The target was an ESAT-6-like protein from Bacillota. Its site was a largely acidic surface formed by two helical stretches, with a few exposed hydrophobic side chains among the charges.

Target sequence: MADSQGGVKHLYTKDMKETSLELQRNIDDFQDAVEKVSKATTKLLSTWAGKSRDRFETQYNLLFGQLKDFEGALYDIYDALVDSETAYIDADEALKKEFNIANK

Starting antibody Fv: VH: QVQLVQSGGEVKKPGASVKVSCKASGYNIIYYPISWVRQAPGQGLEWMGWINGLSGKRKYAQKVQGRVSMTIDTHTSTANMELRSLRSDDTAVYYCAKNLFIYPRSRSPKGKDVWGQGTTVTVSS VL: DVVMTQSPLSLPVTLGQPASISCRSSQSLVIGDGSFGLSWFQQRPGQSPRRLIYKASDRDSGVPDRFSGSGSGTDFTLKISRVEAEDVGVYYCMQDLFRILTFGGGTKVEIK

A model of the two together, with the target as the first chain:
């Protein structure tokens, strides 16, 4: 919902929320994909034996670690976005309070 | 500060439903997931699921899948957990909690874990 | 799902002495370079739980340095270097892989 307040329109707040929603959904989708791959790999490894299986498991564990590292980076970006939105909203509210006081 | 305040205890009969509420203050509930954890008398902690308020994404523990619904009301800043078709082994203290997930490569959790005070649900004939 | 097994179930300890609690997972908890999806929680009598340790070894803010975590892969340990009266309670390990939380069965620490 767009924020409308007399002479100043806060399209920034609406766009930031929509961006946060899109990013959160994309992170969730990425995590779902990683979980699906992990589930399939665990099933494969449960029916497989030998040195080839052990080598594959080692390489898969490395890949999984890299995917989880990327997941963490995405959450760092999300946290930064939420912090920026919060700071913007707080500054906007402080400005409104100063304006109301000055007009008394 | 960040607080989670839960609804009061309830006594229910088998087959009924219960709805536990968790009101958040000190932050915007929609940006971070809320988890639900229960603890049967004399037993350990059991995770039930989580919900993200902004996206509406939910994940439920397999044991309660099909009987649980989690929602967020952004107007009241309240998370709700409903458990249906109650059984005697659903008797427990139910907690809501924030910030239980730890992500790789983050320097530290974003804030402390925050728990509600717990809501006792008793299911008896 | 990941199964988390704690031992011992009950741990009577003399004040001022060390305590050690073990947690084993049914699969590796590696979540990145040297990081593990393993946390330790304390629940004092009549209180909600609180986190003490995350990533197996990192102390949460405000947690006394007598608490330490260690371990890797599937085997993890919480240590209390000198038990104080306020440390009475139940301790839980928890894993958070795949956005599913699984708690261990708990270890009750009590003063003997």
């Amino acid at each position: 919902m767009a924020d409308s307040q007399g002479g100043v329109k806060h399209l920034y707040t609406k766009d930031m929320k929509e961006t946060s929603l899109e990013l959160q959904r994309n992170i969730d989708d990425f995590q779902d994909a990683v979980e699906k791959v992990s589930k399939a790999t665990t099933k494969l490894l449960s029916t497989w034996a030998g040195k080839s299986r052990d080598r594959f498991e080692t390489q898969y564990n490395l890949l999984f670690g890299q995917l989880k590292d990327f997941e963490g980076a995405l959450y760092d970006i999300y946290d930064a976005l939420v912090d920026s939105e919060t700071a913007y909203i707080d500054a906007d509210e402080a400005l409104k309070k100063e304006f109301n006081i000055a007009n008394k | 500060q960040v607080q989670l305040v839960q609804s009061g205890g309830e006594v229910k009969k088998p087959g009924a439903s219960v709805k536990v509420s968790c009101k958040a203050s000190g932050y915007n509930i929609i940006y971070y997931p809320i988890s639900w954890v229960r603890q049967a008398p004399g037993q350990g902690l059991e995770w039930m699921g989580w919900i993200n308020g902004l996206s509406g994404k939910r994940k439920y523990a397999q044991k309660v899948q099909g009987r649980v619904s989690m929602t967020i009301d952004t107007h009241t800043s309240t998370a709700n957990m409903e458990l249906r078709s109650l059984r005697s082994d659903d008797t427990a203290v139910y907690y809501c909690a924030k910030n239980l997930f730890i992500y790789p490569r983050s320097r530290s959790p974003k804030g402390k874990d925050v728990w509600g005070q717990g809501t006792t649900v008793t299911v008896s004939s | 799902d990941v199964v988390m097994t704690q031992s011992p179930l009950s741990l009577p300890v003399t004040l001022g002495q060390p305590a050690s609690i073990s947690c084993r997972s049914s699969q590796s908890l590696v979540i990145g370079d040297g990081s593990f999806g393993l946390s330790w929680f304390q629940q004092r009598p009549g209180q909600s739980p609180r986190r003490l340790i995350y990533k197996a070894s990192d102390r949460d803010s405000g947690v006394p340095d007598r608490f330490s975590g260690s371990g890797s892969g599937t085997d993890f340990t919480l240590k209390i270097s000198r038990v104080e009266a306020e440390d009475v309670g139940v301790y839980y390990c928890m894993q958070d892989l795949f956005r599913i939380l699984t708690f261990g069965g708990g270890t009750k620490v009590e003063i003997k």

All structures and effects on binding were computed predictions, not measurements. Binder residues carry the prefix HC (heavy chain) or LC (light chain), and unprefixed residues belong to the target. Numbering is sequential along each chain. Each variant was built from and compared with the reference, the best design up to that point.

The first variant was HC N52L + HC K110R + LC R99G. Originally, HC N52 rested against Q24, HC K110 paired with D83, and LC R99 formed salt bridges with D28, D32 and E35. Predicted affinity fell, and the variant could not be placed confidently on the target. Removing the arginine from its acidic cluster was one plausible cause.

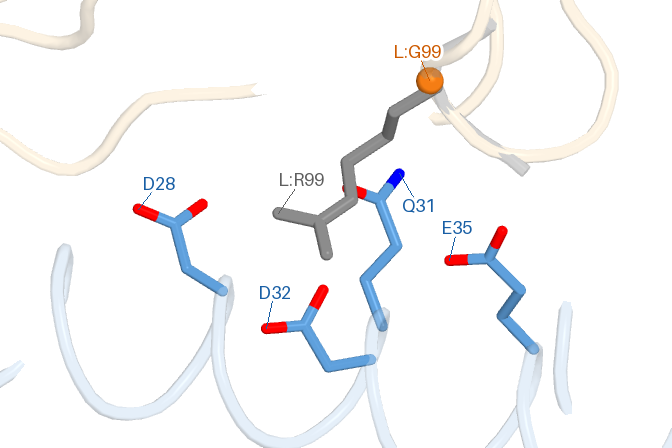
LC R99G is shown near D28, Q31, D32 and E35, with the old residue gray, the new one orange and target residues blue. Each close-up shows one of several predicted models, with close polar atoms joined by dashes; the text counts only contacts that most of the models share.

HC Y31K + HC R105N replaced a tyrosine that contacted V82 and hydrogen-bonded to Y78 and E85, and an arginine that grazed D69 and D76. With this pair, the binder was expected to bind less avidly. No reliable binding geometry emerged. Lysine may have been a poor substitute for the aromatic ring, while asparagine removed a positive charge near two aspartates.

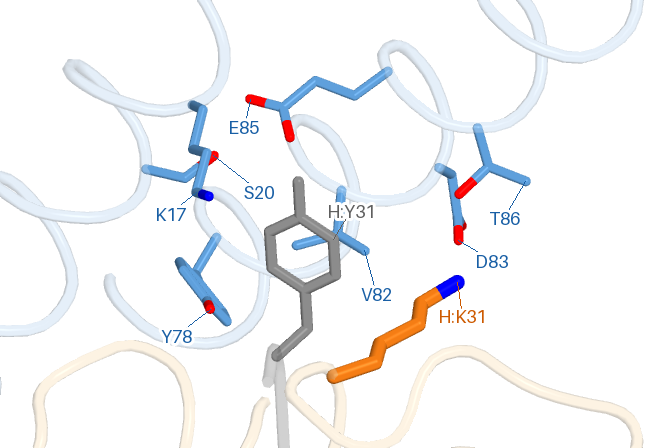
HC Y31K is overlaid on the reference pose beside Y78, V82 and E85.

HC Y31I + HC S55G + HC Y103R changed the same tyrosine, a serine hydrogen-bonded to Q24, and a second tyrosine lying against Y75. The net prediction was much poorer binding. Without a dependable model of the complex, the loss could not be apportioned, although disturbing three contact points at once probably contributed.

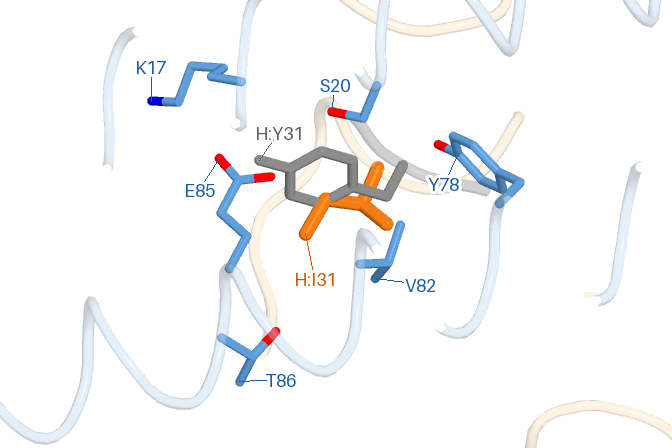
HC Y31I is shown with S20, Y78, V82 and E85.

HC R105I + HC K110E altered two basic residues of CDR-H3, the first near D69 and D76 and the second touching D79 and paired with D83. A binder carrying both was predicted to underperform the reference. Its placement was uncertain, but removing two positive charges and adding a negative one would be expected to suit this acidic helix poorly.

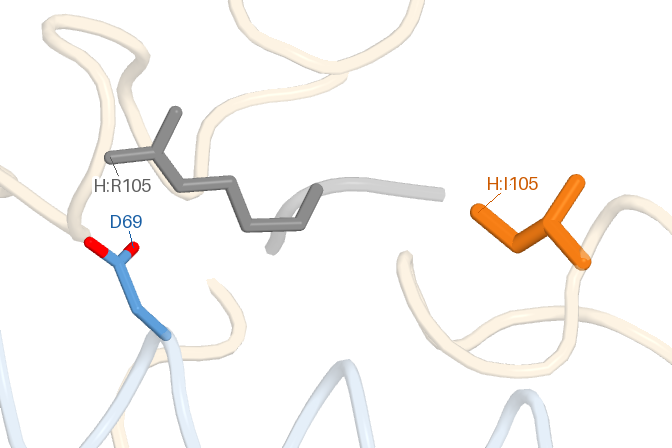
HC R105I is overlaid on the reference pose beside D69.

In HC R105Y + LC V30L + LC I31L, the replaced arginine lay near D69 and D76, the valine brushed F64, and the isoleucine packed against K68. Computed affinity went down. HC Y105 contacted K68 and E71, while LC L30 and LC L31 made only glancing contacts. The lost charge and looser light-chain packing may have outweighed the relief of a repulsion between LC D33 and D69.

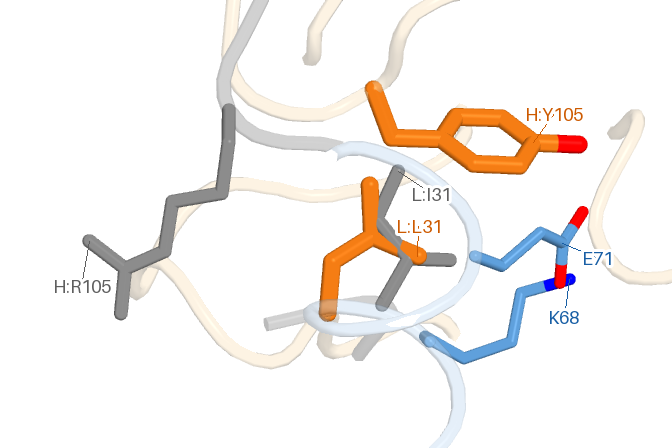
HC R105Y and LC I31L are shown near K68 and E71, with the reference overlaid on the variant's pose.

HC Y32Q + LC F98R exchanged two aromatic residues. HC Y32 had hydrogen-bonded to D79 and touched V82, and LC F98 had rested on E35, S38 and F64. With these substitutions, the binder was expected to hold the target far less tightly. No well-defined complex was obtained, which suggested that one or both rings helped to seat the antibody.

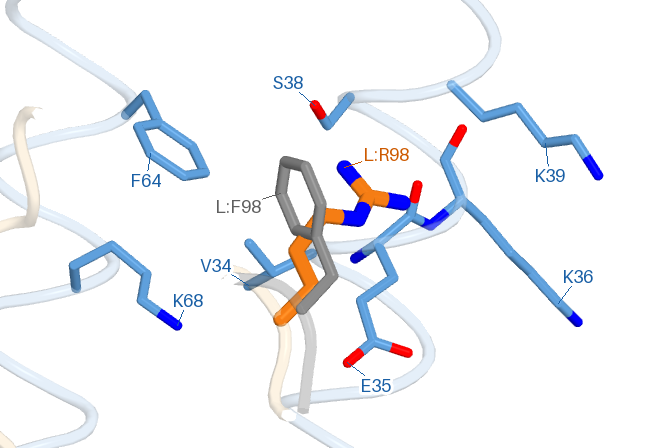
LC F98R is overlaid on the reference pose among E35, S38, K39 and F64.

HC S55T + HC Y103R + LC R99G involved the serine bonded to Q24, the tyrosine on Y75, and the arginine bridging D28, D32 and E35. Overall, predicted binding was about the same, and the starting design remained the reference. HC T55 packed against L21 and Q24, and HC R103 kept the Y75 contact while adding a salt bridge to D79. LC G99 made no stable contact, so heavy-chain gains may have offset a light-chain loss.

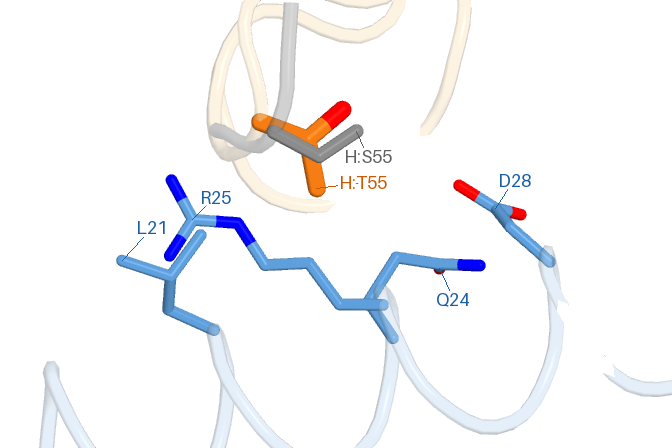
HC S55T is shown with L21, Q24, R25 and D28.

HC Y103R + HC P109K replaced the tyrosine on Y75 and a proline with no persistent target contact. With both included, the binder was predicted to outbind the reference, and they were carried forward. HC R103 again lay against Y75 and paired with D79, HC P104 gained contact with E71, and the repulsion between LC D33 and D69 disappeared. Arginine probably suited this spot because it can pack on a ring while reaching a carboxylate. HC K109 made no lasting contact, although its charge may also have helped.

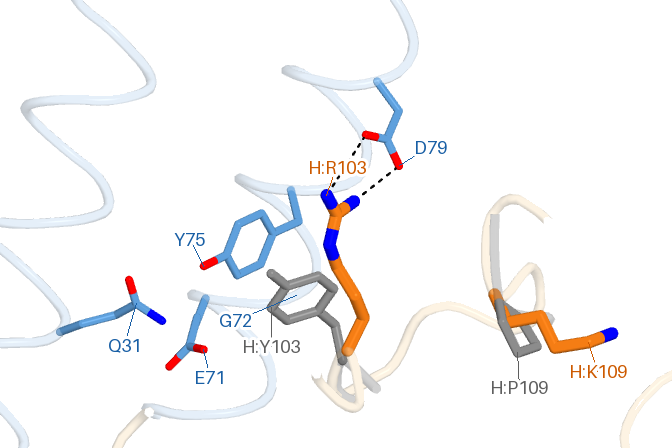
HC Y103R and HC P109K are shown with E71, G72, Y75 and D79.

The next variant was HC L54I + HC R105L + LC R99K. In the new reference, HC L54 touched S20, L21 and Q24, HC R105 formed salt bridges with D69 and D76, and LC R99 engaged its three acids. Predicted affinity dropped sharply. HC I54 shifted from S20 toward R25, HC L105 lost both bridges, and LC K99 bridged only D28 and D32. Bonds from HC S55 to Q24 and from HC K59 to E35 also vanished, pointing to a cumulative loss of polar interactions.

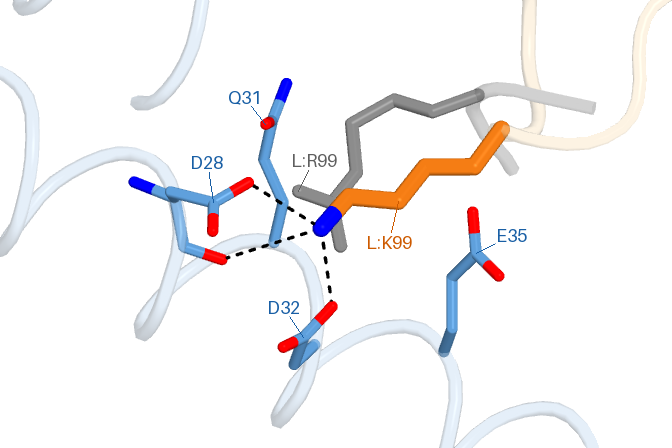
LC R99K is shown with D28, Q31, D32 and E35.

HC Y32R + HC N52L changed the tyrosine that contacted Y78, V82 and D79, and the asparagine against Q24. With this pair, the binder was expected to bind much as before, and the reference was retained. HC R32 formed a salt bridge with D79 and HC L52 stayed against Q24. The new bridge may have been balanced by the loss of the ring's packing and of the hydrogen bonds from HC S55 to Q24.

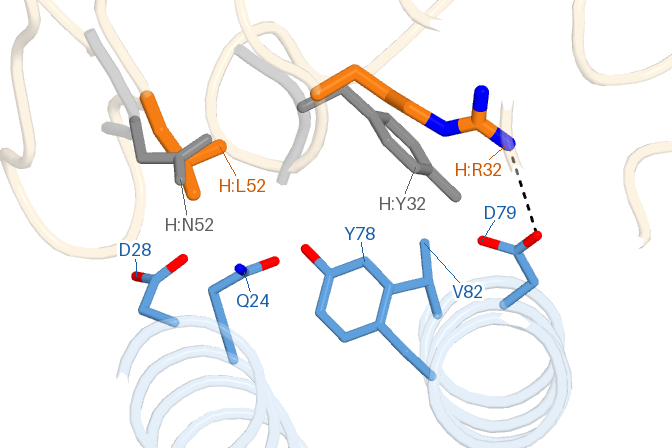
HC Y32R and HC N52L are shown with Q24, Y78, D79 and V82.

HC L54V + HC P104D replaced the leucine on S20, L21 and Q24 and the proline on K68, E71 and G72. The net result was poorer predicted binding. HC D104 paired with K68, but HC V54 had no stable contact and HC Y32 lost its hydrogen bond to D79. Valine was probably too short to reach the helix, and aspartate may have fitted less snugly than proline.

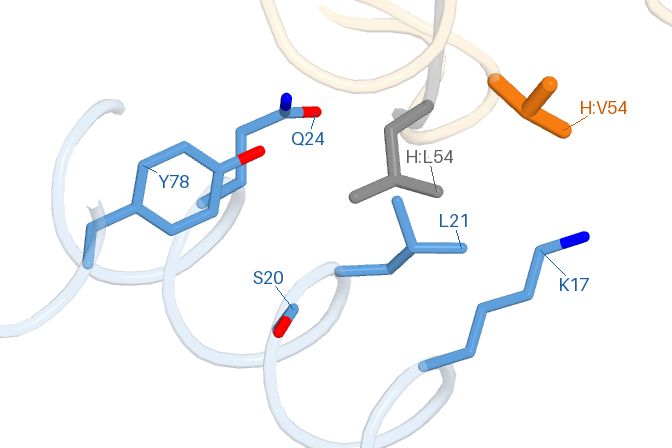
HC L54V is shown with K17, S20, L21, Q24 and Y78.

HC N52L + HC S55T altered two CDR-H2 residues that met Q24, the serine through hydrogen bonds. A binder carrying both was predicted to outperform the reference, and it became the new one. HC L52 packed against Q24, HC T55 against L21 and Q24, and HC L54 traded Q24 for K17. Nonpolar packing thus appeared to serve this patch well. Each substitution had already occurred in a variant with unchanged predicted binding, and neither was tested alone.

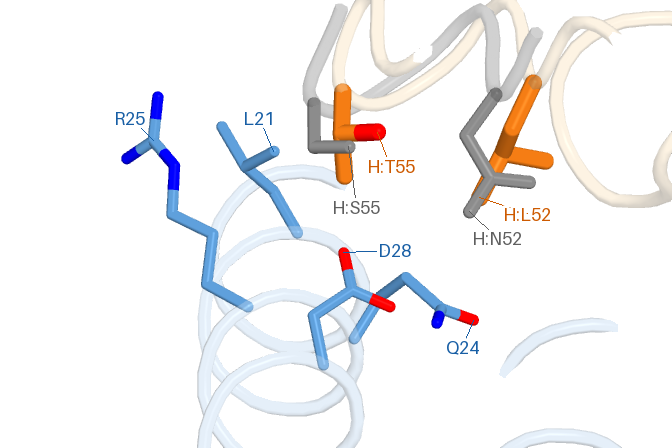
HC N52L and HC S55T are shown with L21, Q24, R25 and D28.

In HC F101L + LC V30F + LC F98Y, the first position had lacked a stable target contact, the second had grazed F64, and the third had rested on E35, S38 and F64. Computed affinity rose, and all three substitutions entered the reference. HC L101 still made no steady contact, whereas LC F30 reached N61. LC Y98 packed against E35, S38 and K39 and hydrogen-bonded to S38. These additions probably outweighed the packing lost at F64.

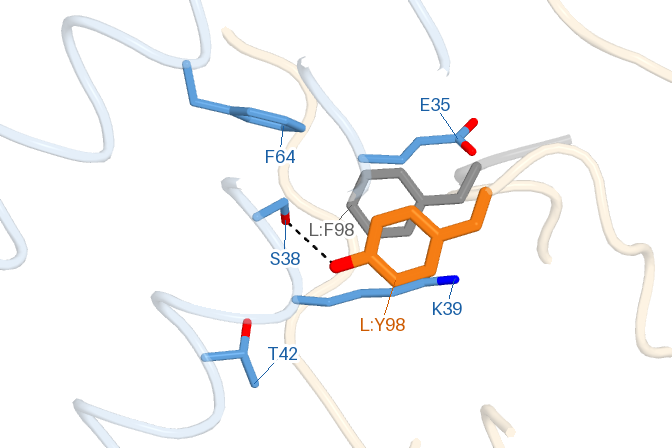
LC F98Y is shown with E35, S38, K39, T42 and F64.

HC Y31G + LC L97F replaced the tyrosine that now spanned S20, Y78, V82 and E85, and a leucine that only skimmed E35. With these changes, the binder was expected to bind far less avidly. The complex could not be modelled with confidence. Deleting so well-connected a side chain was the likelier cause, although crowding by the phenylalanine could not be excluded.

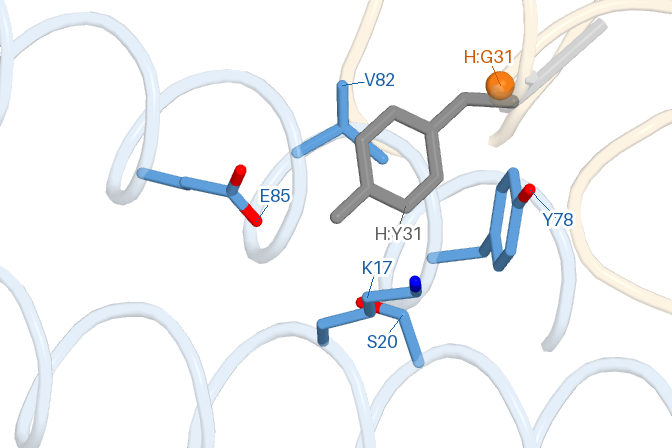
HC Y31G is overlaid on the reference pose beside S20, Y78, V82 and E85.

HC T55S + HC R103Y + LC Y98F restored three starting residues. The threonine had contacted L21 and Q24, the arginine Y75 and D79, and the tyrosine E35, S38 and K39. On balance, predicted binding was poorer. HC S55 made only marginal contact, HC Y103 lacked the bridge to D79, and LC F98 regained F64 but lost the hydrogen bond to S38. Salt bridges gained by HC K57 and HC K59 apparently did not compensate.

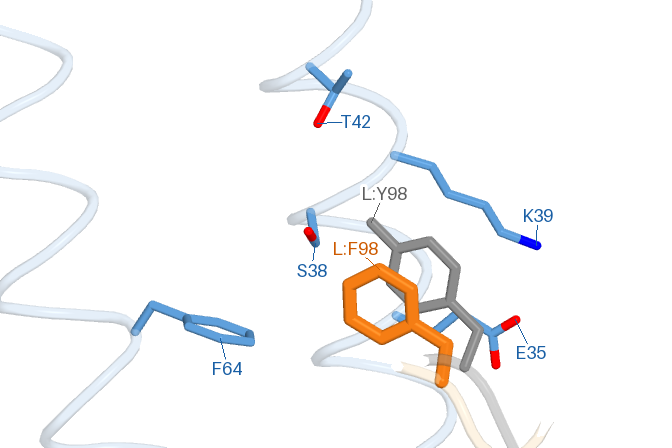
LC Y98F is shown with E35, S38, K39, T42 and F64.

HC N28S + HC R105F + LC L97G changed the arginine bridging D69 and D76, along with an asparagine and a leucine that lightly touched E85 and E35, respectively. With all three present, the binder was predicted to fall far short of the reference. HC F105 lay against K68 and D69, the two smaller residues made no stable contact, and HC P104 lost K68 and E71. Neighboring loop residues gained hydrogen bonds to D76, which seemingly could not replace the salt bridges.

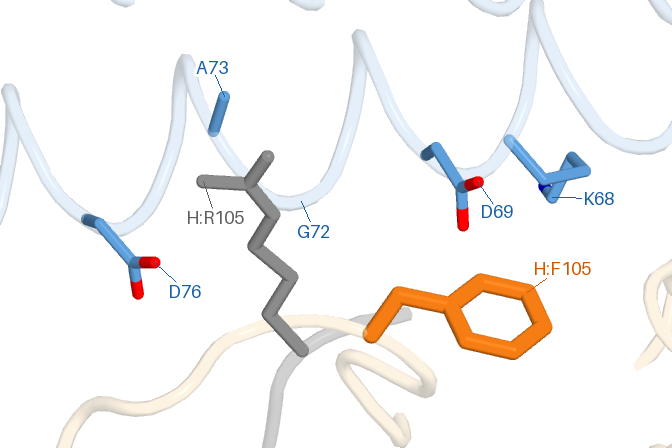
HC R105F is shown with K68, D69, G72, A73 and D76.

LC G32N + LC Y98D replaced a glycine that grazed G65 and the tyrosine on E35, S38 and K39. Predicted affinity declined. LC N32 packed against G65, but LC D98 retained only the contact with E35, placing two negative charges together. That repulsion and the loss of the ring were the likely causes.

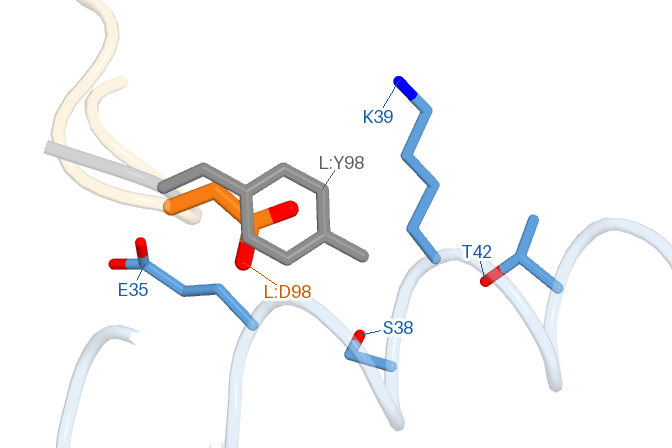
LC Y98D is shown with E35, S38, K39 and T42.

The best design overall carried HC N52L + HC S55T + HC F101L + HC Y103R + HC P109K + LC V30F + LC F98Y. Its interface was modelled with confidence, and its predicted binding was far better than that of the starting antibody.

Final design: VH: QVQLVQSGGEVKKPGASVKVSCKASGYNIIYYPISWVRQAPGQGLEWMGWILGLTGKRKYAQKVQGRVSMTIDTHTSTANMELRSLRSDDTAVYYCAKNLLIRPRSRSKKGKDVWGQGTTVTVSS VL: DVVMTQSPLSLPVTLGQPASISCRSSQSLFIGDGSFGLSWFQQRPGQSPRRLIYKASDRDSGVPDRFSGSGSGTDFTLKISRVEAEDVGVYYCMQDLYRILTFGGGTKVEIK

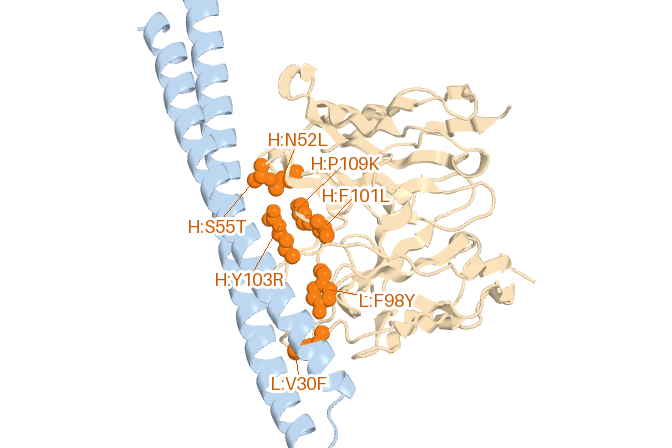
The final complex is shown with the target pale blue, the binder pale orange and the side chains that differ from the start as orange spheres.

Because substitutions were always made in groups, the preferences of single positions remained inferences. The predictions favored positive side chains facing the target's acids: HC R103 at D79, HC R105 between D69 and D76, HC K110 at D83, and LC R99 among D28, D32 and E35. They also favored tyrosines that both packed and hydrogen-bonded, namely HC Y31 at Y78, V82 and E85, and LC Y98 at S38. HC Y32 played a similar part at D79, although arginine appeared tolerable there. Around L21 and Q24, the preferred set was HC L52, HC L54 and HC T55, all offering nonpolar surface. The predictions argued against uncharged replacements for HC R105, nonaromatic residues in place of HC Y31 or LC Y98, valine or isoleucine in place of HC L54, and new carboxylates next to the target's own.